Mutations in a minibinder against a bacterial DUF86 domain-containing protein

Target sequence: MDWSLIEQKLESLRRSIQRVKEKCPKNAAALGSDYDAQDILSLNLTRAVQMCVDIGTHLVARSEYPPPATMGKTFDILCESGIITADLANRLKKAVGFRNLAVHNYESINWAIVFAIATAHLQDFEEFAKAVVRLNDK

Starting binder sequence: SYREALEEFEEVIEKLPDEETKREWRRMLEAVKEFYPDEDDEDGYAFAKLAIEVARAELAKENQ

Backbone model:
């Protein structure tokens, strides 16, 4: 297991989370009319998801499980491995769906969804990071 | 199922009071269907559930 690579991804994740916290507007309506915040939040939220997936992929590659067919399956495997809870895996899969649409169909992004991720679901990435750090301490 | 979640999503969207808001959410619904065309797509299902949760929260604000 390459902990130097994992720590590099965790640092990138932390920076992306921090950037979202710094630039998130006061409400969803404000985000809907602030093109700079839209760009900053969408970029950093998709990075946060990607960092979680990259870490998960690295961990699964060191396991007995076959490579996952989808990004969301990565989190199911981490749950089955005891690394994250089922509840966290389910919450992260929701964020994967956002990232996939944001990357492939940015024009269709609904900013109320982005605001919800940036406020109510941002802690999901923090919980994931804590679970990964705990794994290193073993 | 994913198909049932999409039907629920559409039903919630049509309850929203503002036509511009409905149009915006309909664009999201169509993007989800296009990106996740398979009826048993688990990633599409997960995202549809998030979208429903947010749309229902928007609807609840309108009823307060």
């Amino acid at each position: 297991m390459d902990w130097s690579l994992i720590e590099q991804k965790l640092e990138s994740l932390r920076r992306s989370i921090q950037r979202v916290k710094e630039k998130c507007p006061k409400n969803a309506a404000a985000l809907g009319s602030d093109y700079d915040a839209q760009d900053i939040l969408s970029l950093n939220l998709t990075r946060a998801v990607q960092m979680c997936v990259d870490i998960g992929t690295h961990l699964v590659a060191r396991s007995e499980y076959p490579p996952p067919a989808t990004m969301g399956k990565t989190f199911d495997i981490l749950c089955e491995s005891g690394i994250i809870t089922a509840d966290l895996a389910n919450r992260l899969k929701k964020a994967v769906g956002f990232r996939n649409l944001a990357v492939h169909n940015y024009e269709s992004i609904n900013w109320a969804i982005v605001f919800a991720i940036a406020t109510a679901h941002l802690q999901d990435f923090e919980e994931f990071a804590k679970a990964v750090v705990r794994l290193n301490d073993k | 199922s994913y198909r049932e979640a999409l039907e629920e999503f559409e039903e919630v969207i049509e309850k929203l009071p503002d036509e511009e808001t409905k149009r915006e959410w309909r664009r999201m619904l169509e993007a989800v269907k296009e990106f996740y065309p398979d009826e048993d797509d688990e990633d599409g299902y997960a995202f549809a559930k998030l979208a429903i949760e947010v749309a229902r929260a928007e609807l609840a604000k309108e009823n307060q």

The site on the DUF86 domain-containing protein was mostly helical, with a hydrophobic patch of Phe98, Leu101, Ile113 and Ile117 bordered by Lys93, Lys94, Asn100, His104, Asn110 and His121. The 64-residue binder faced it with its second and third helices. Below, residues numbered 70 or higher are the target's, and all mutations are in the binder. Every structure and outcome here reflects a computer prediction of the interface, and none was measured at the bench.

The first mutant combined P17K, A31V and F35H. In the starting design, loop residue Pro17 had no lasting target contact, Ala31 grazed Leu101, Asn105 and Ser108, and Phe35 lay against Asn100, Leu101 and His104. Predicted binding was improved, and this mutant became the parent for further changes. Val31 packed where alanine had hardly reached, while His35 kept the ring's contacts and added hydrogen bonds to Asn105 and the Asn100 backbone. Lys17 stayed out of the interface, so the gain probably came from fuller packing, a ring better suited to this polar edge, or both.

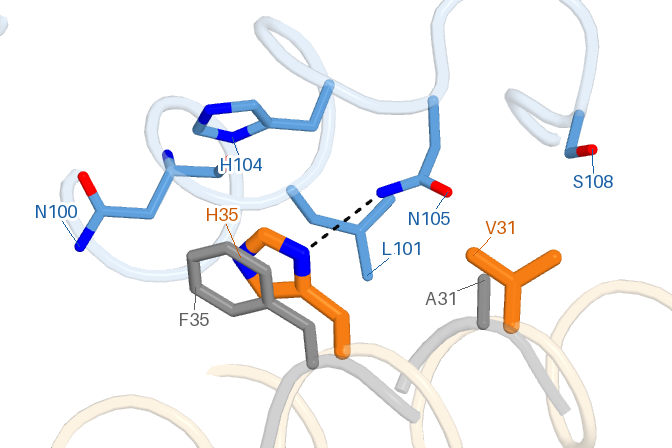
F35H and A31V beside target Asn100, Leu101, His104, Asn105 and Ser108, with old side chains gray, new ones orange and target residues blue. Each close-up shows one of several predicted models, with close polar atoms joined by dashes; the text counts only contacts that most of the models share.

Next came M28Q, Y36H and D43N. The parent's Met28 rested on Leu101, Asn110 and Ile113, Tyr36 hydrogen-bonded to the Gly97 backbone, and Asp43 brushed the surface around Gly72 and Asn100. The mutant was inferior by the score. Gln28 gained a hydrogen bond to the Asn110 backbone, but His36 only skimmed Leu101, and His35 lost its bond to the Asn100 backbone. The weaker hold around positions 35 and 36 may have outweighed the gain.

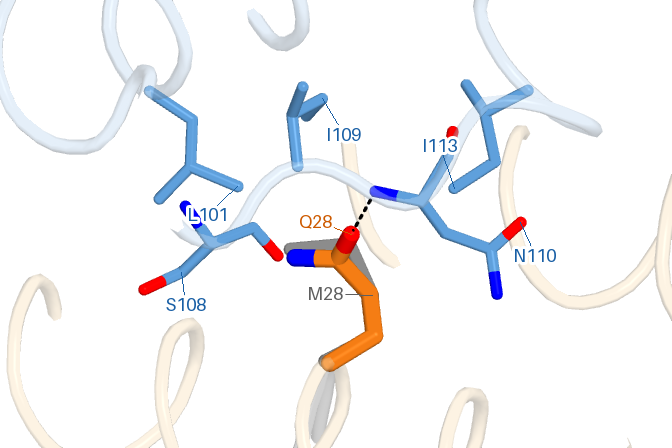
M28Q with target Leu101, Asn110 and Ile113.

E24D, D43L and L50R changed the peripheral Glu24 and Asp43 along with Leu50, which sat among target Lys94, Ile113, Ile117 and His121. Predicted binding was sharply reduced, and no reliable complex emerged. Arginine would bring a positive charge into a largely hydrophobic spot beside a lysine, a plausible cause.

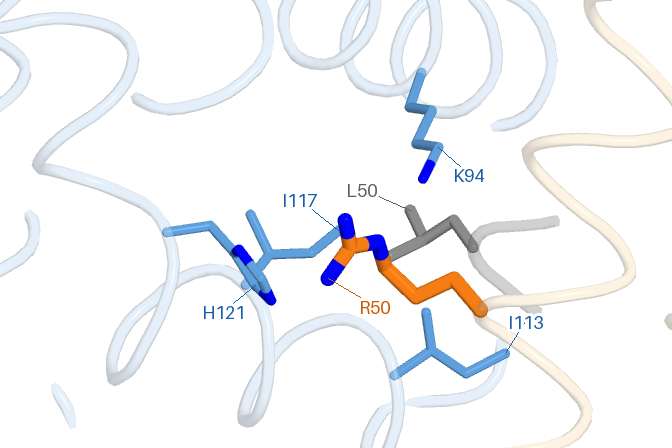
L50R with target Lys94, Ile113, Ile117 and His121.

Another mutant carried M28R, F47R and V54L. Phe47 covered target Gly97, Phe98, Leu101 and Ile113, while Met28 and Val54 also met Ile113. The set was predicted to be severely damaging, and the binder could not be placed with confidence. Burying arginines against this nonpolar patch was probably too costly.

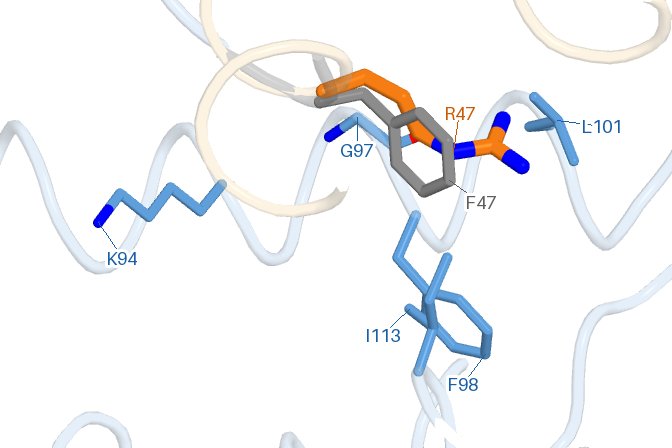
F47R, laid onto the parent's pose, with target Gly97, Phe98, Leu101 and Ile113.

A46D, L50F and A51L all fell in the third helix, where Ala46 touched Lys93, Leu50 lay between Lys94 and the isoleucines, and Ala51 just reached Ile113. By the score this mutant was far inferior. With no dependable pose, the cause remained uncertain, though the larger side chains may have kept the helix from seating.

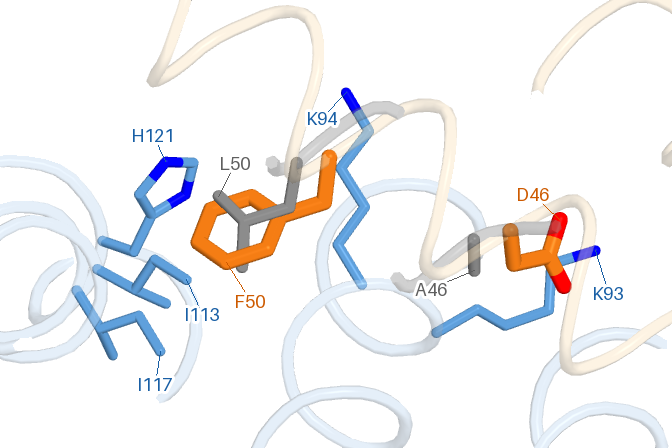
L50F and A46D near target Lys93, Lys94, Ile113 and Ile117.

E24L, D43N and V54L replaced Glu24, in light contact with Asn110, the loosely placed Asp43, and Val54, which nestled against Ala112 and Ile113. The result was a large reduction in predicted binding, with no trustworthy complex. Leucine may have fitted poorly where the compact valine sat, but the mutations were not tested separately.

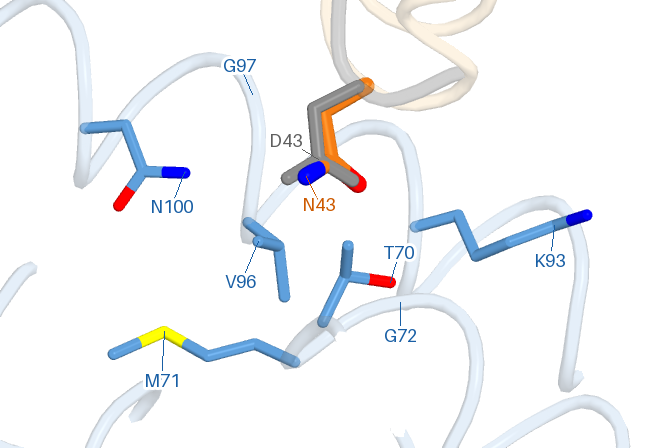
D43N near target Gly72, Val96, Gly97 and Asn100.

E24G, M28Y and A51I altered the side facing target Asn110 and Ile113, where Met28 made most of the contact among these positions. Predicted binding was reduced. Tyr28 kept methionine's partners and Ile51 pressed on Ile113, but Gly24 made no stable contact and His35 lost its Asn100 backbone bond. The extra bulk may have shifted the binder, and glycine may have loosened its helix.

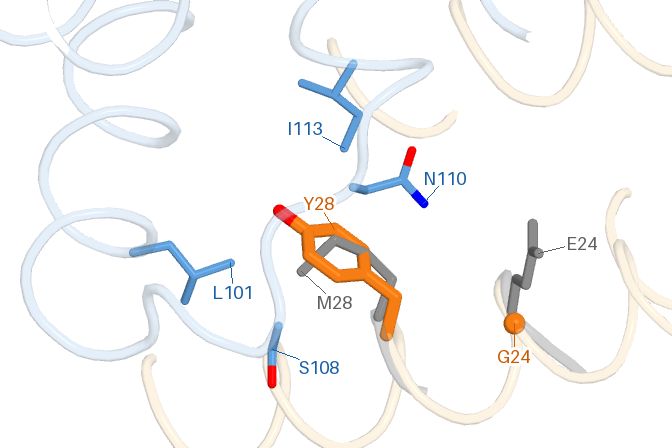
M28Y and E24G beside target Leu101, Asn110 and Ile113.

V32E, Y36Q and E42I were tried together. Val32 lightly touched Leu101, Tyr36 bonded to the Gly97 backbone, and Glu42 lay near the similarly charged Asp76. The combination was predicted to be highly damaging. Ile42 removed that repulsion and met Gly72 and Lys93, but Gln36 lost hold of the target, and His35 gave up Leu101 and its backbone bond. Removing the aromatic ring and placing a carboxylate near Leu101 likely cost more than was gained.

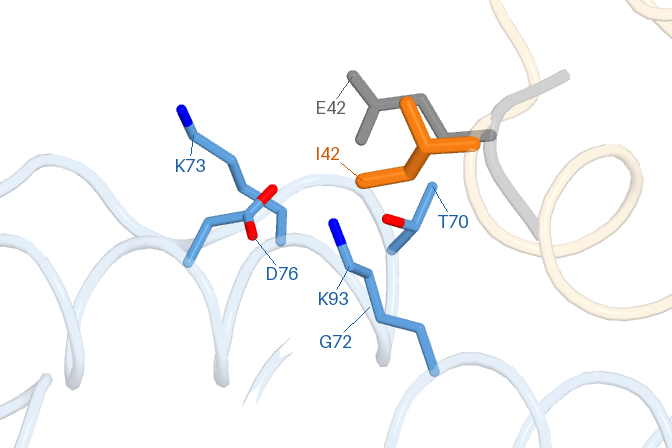
E42I with target Gly72, Asp76 and Lys93.

H35T, A46E and V54Y spanned the interface, from His35 at target Asn100 and Asn105 to Ala46 at Lys93 and Val54 at Ala112 and Ile113. The mutant scored as far inferior and had no well-defined placement. Threonine was probably too short to reproduce histidine's bonds, and tyrosine may have been too large for position 54.

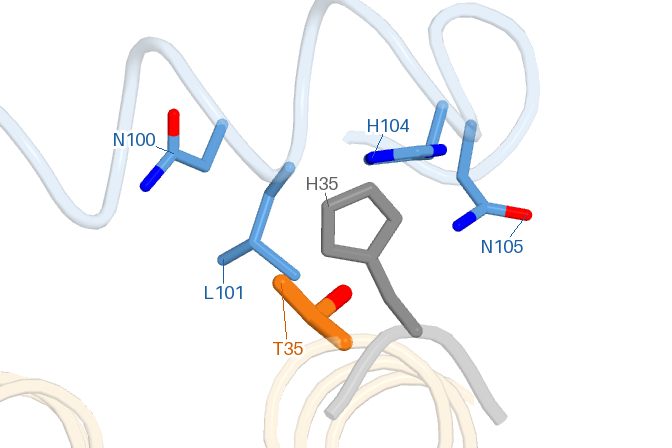
H35T with target Asn100, Leu101, His104 and Asn105.

In the mutant with E24D, M28V and V54E, the replaced residues had lined target Asn110, Ala112 and Ile113, with Met28 extending to Leu101. Predicted binding was greatly reduced, and the binder's position was uncertain. Valine has less reach than methionine, and glutamate presumably suited the nonpolar Ala112 and Ile113 poorly.

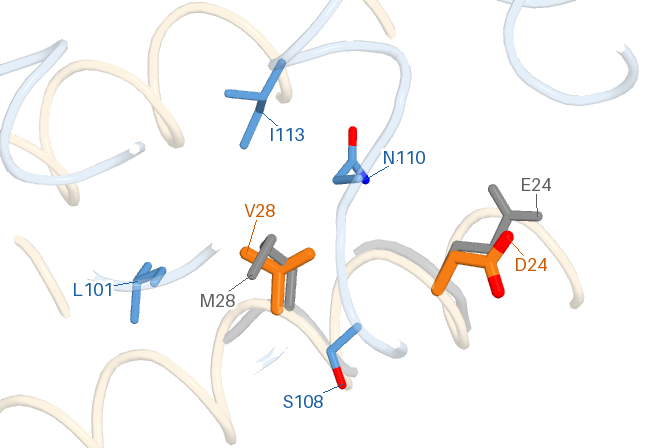
M28V and E24D near target Leu101, Asn110 and Ile113.

V31S, H35L and D43H involved Val31, which lay on Leu101, Asn105 and Ser108, the hydrogen-bonding His35, and Asp43 near Gly72. This set was predicted to be damaging. Ser31 bonded to Ser108 and His43 to the Gly72 backbone, but Ser31 left Leu101, and Leu35 kept histidine's packing without its hydrogen bonds. Binder Glu53 also lost its salt bridge to Lys94 and its bond to His121. The new polar contacts apparently did not replace the old ones.

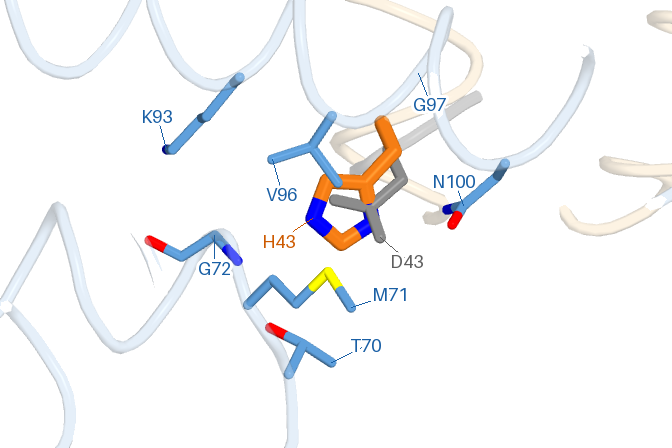
D43H beside target Gly72, Val96 and Asn100.

E24K, M28L and A46V followed, at positions that had respectively brushed Asn110, spanned Leu101, Asn110 and Ile113, and touched Lys93. The mutant was inferior to the parent by the score. Val46 added contact with Lys94, but Leu28 no longer reached Leu101, and His35 and Tyr36 lost their bonds to the target backbone. A branched residue at 46 may have nudged the binder out of alignment.

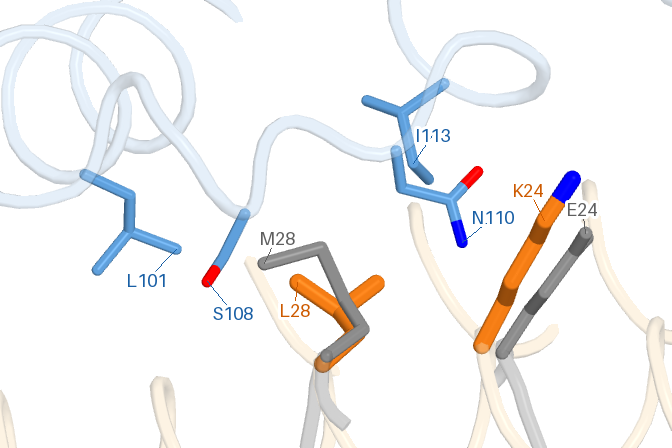
M28L and E24K with target Leu101, Ser108, Asn110 and Ile113.

M28Q, Y36F and A46G replaced the methionine on Leu101, Asn110 and Ile113, the tyrosine bonded to Gly97, and the alanine on Lys93. They were predicted to be advantageous, and the mutant became the new parent. Gln28 bonded to the Asn110 backbone while lying against Ile109 and Ile113, Phe36 packed against Leu101, and Gly46 only grazed Lys93 and Lys94. Binder Phe47 now reached Ile109, and Glu53 settled against His121, perhaps reflecting a closer fit. M28Q had also appeared in an inferior mutant, so its hydrogen bond alone did not ensure a gain.

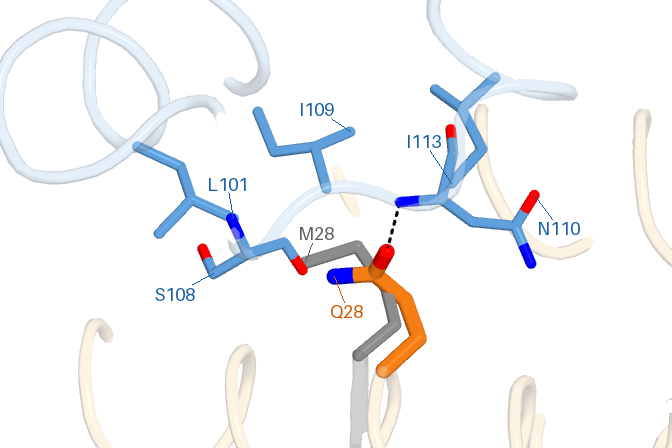
M28Q beside target Ile109, Asn110 and Ile113.

On this parent, V31E, F47V and E53R changed Val31 on Leu101 and Ser108, Phe47 in the central patch, and Glu53, the partner of Lys94 and His121. Predicted binding was drastically reduced, leaving no credible pose. Each was a plausible cause: glutamate put charge beside Leu101, valine removed much of the central packing, and arginine set a positive charge against Lys94.

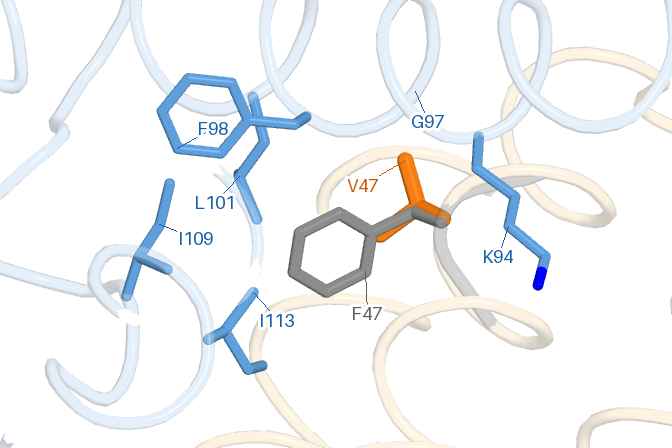
F47V, laid onto the parent's pose, with target Gly97, Phe98, Leu101, Ile109 and Ile113.

V31L, G46A and E53D enlarged the residues facing Leu101 and Lys93 and shortened the one paired with Lys94 and His121. The score rated this mutant inferior. Leu31 added contact with Asn105, Ala46 met Lys93, and Asp53 kept the salt bridge but lost His121. Binder Phe47 and Lys49 also parted from Ile109 and Lys94, respectively. Aspartate was probably too short to serve both of glutamate's partners.

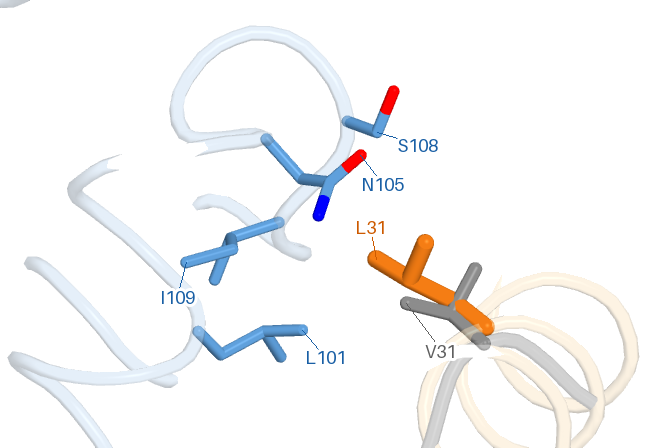
V31L with target Leu101, Asn105, Ser108 and Ile109.

E24L, L50Y and E58M replaced Leu50 in its pocket by Ile113 and Ile117, plus glutamates that skimmed Asn110 and Ala112. Predicted binding was reduced. Leu24 stayed marginal and Met58 made no lasting contact. Tyr50 reached Ala95 and Phe98 but left Ile113, and Glu53 lost its salt bridge, suggesting that the ring disturbed the arrangement around Lys94.

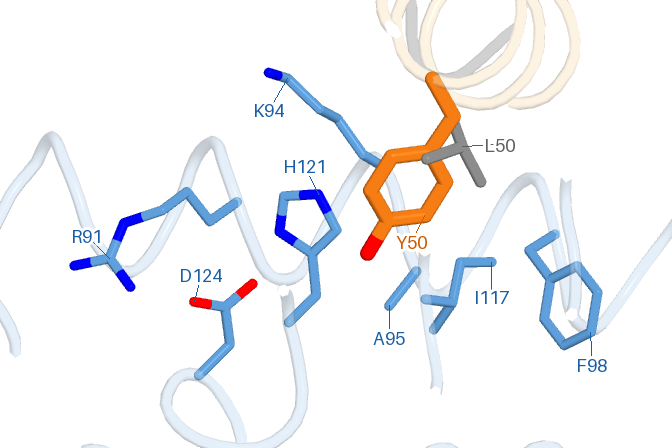
L50Y among target Lys94, Ala95, Phe98, Ile117 and His121.

F36Y, D43P and L50I changed Phe36 on Leu101, Asp43, which in this parent hydrogen-bonded to Asn100, and the pocket-filling Leu50. The mutations were predicted to be very damaging. Tyr36 regained the Gly97 bond and Pro43 met Val96 in place of Asn100, but Ile50 touched only Lys94. The His35 backbone bond and the Glu53 salt bridge were also lost. Isoleucine branches closer to the backbone than leucine, which may have kept it out of the pocket.

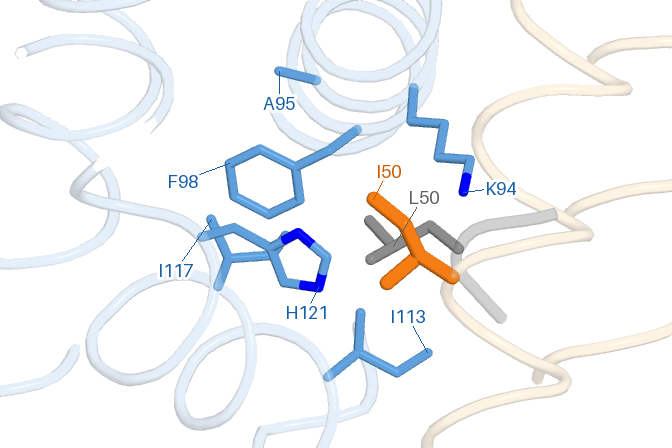
L50I with target Lys94, Ile113, Ile117 and His121.

The best design carried P17K, M28Q, A31V, F35H, Y36F and A46G. It was far superior to the start by the score, and its interface was predicted with confidence.

Final binder sequence: SYREALEEFEEVIEKLKDEETKREWRRQLEVVKEHFPDEDDEDGYGFAKLAIEVARAELAKENQ

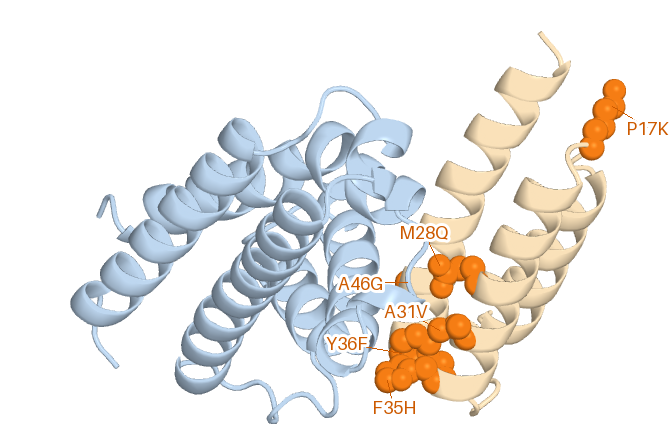
The final complex, with the target pale blue, the binder pale orange and side chains that differ from the start as orange spheres.

Because mutations came in groups, the preferences at single positions remained inferences. The predictions favored a closely fitted hydrophobic center on the binder: an aromatic Phe47 over target Gly97, Phe98 and Leu101, Leu50 against Ile113 and Ile117, and a compact Val54 on Ala112 and Ile113. Val31 and Phe36 added nonpolar cover for Leu101, and Trp25, never varied, lay on Asn110 and Ile113.

Around that center, they favored polar side chains long enough to reach their partners: His35 to the Asn100 backbone, Gln28 to the Asn110 backbone, Asp43 to Asn100, and Glu53 to Lys94 and His121, with a very small residue at 46. They disfavored mutants that put charge on the hydrophobic patch, reshaped positions 47, 50 or 54, added bulk at 46 or 51, or gained peripheral contacts at the expense of those made by His35 and Glu53.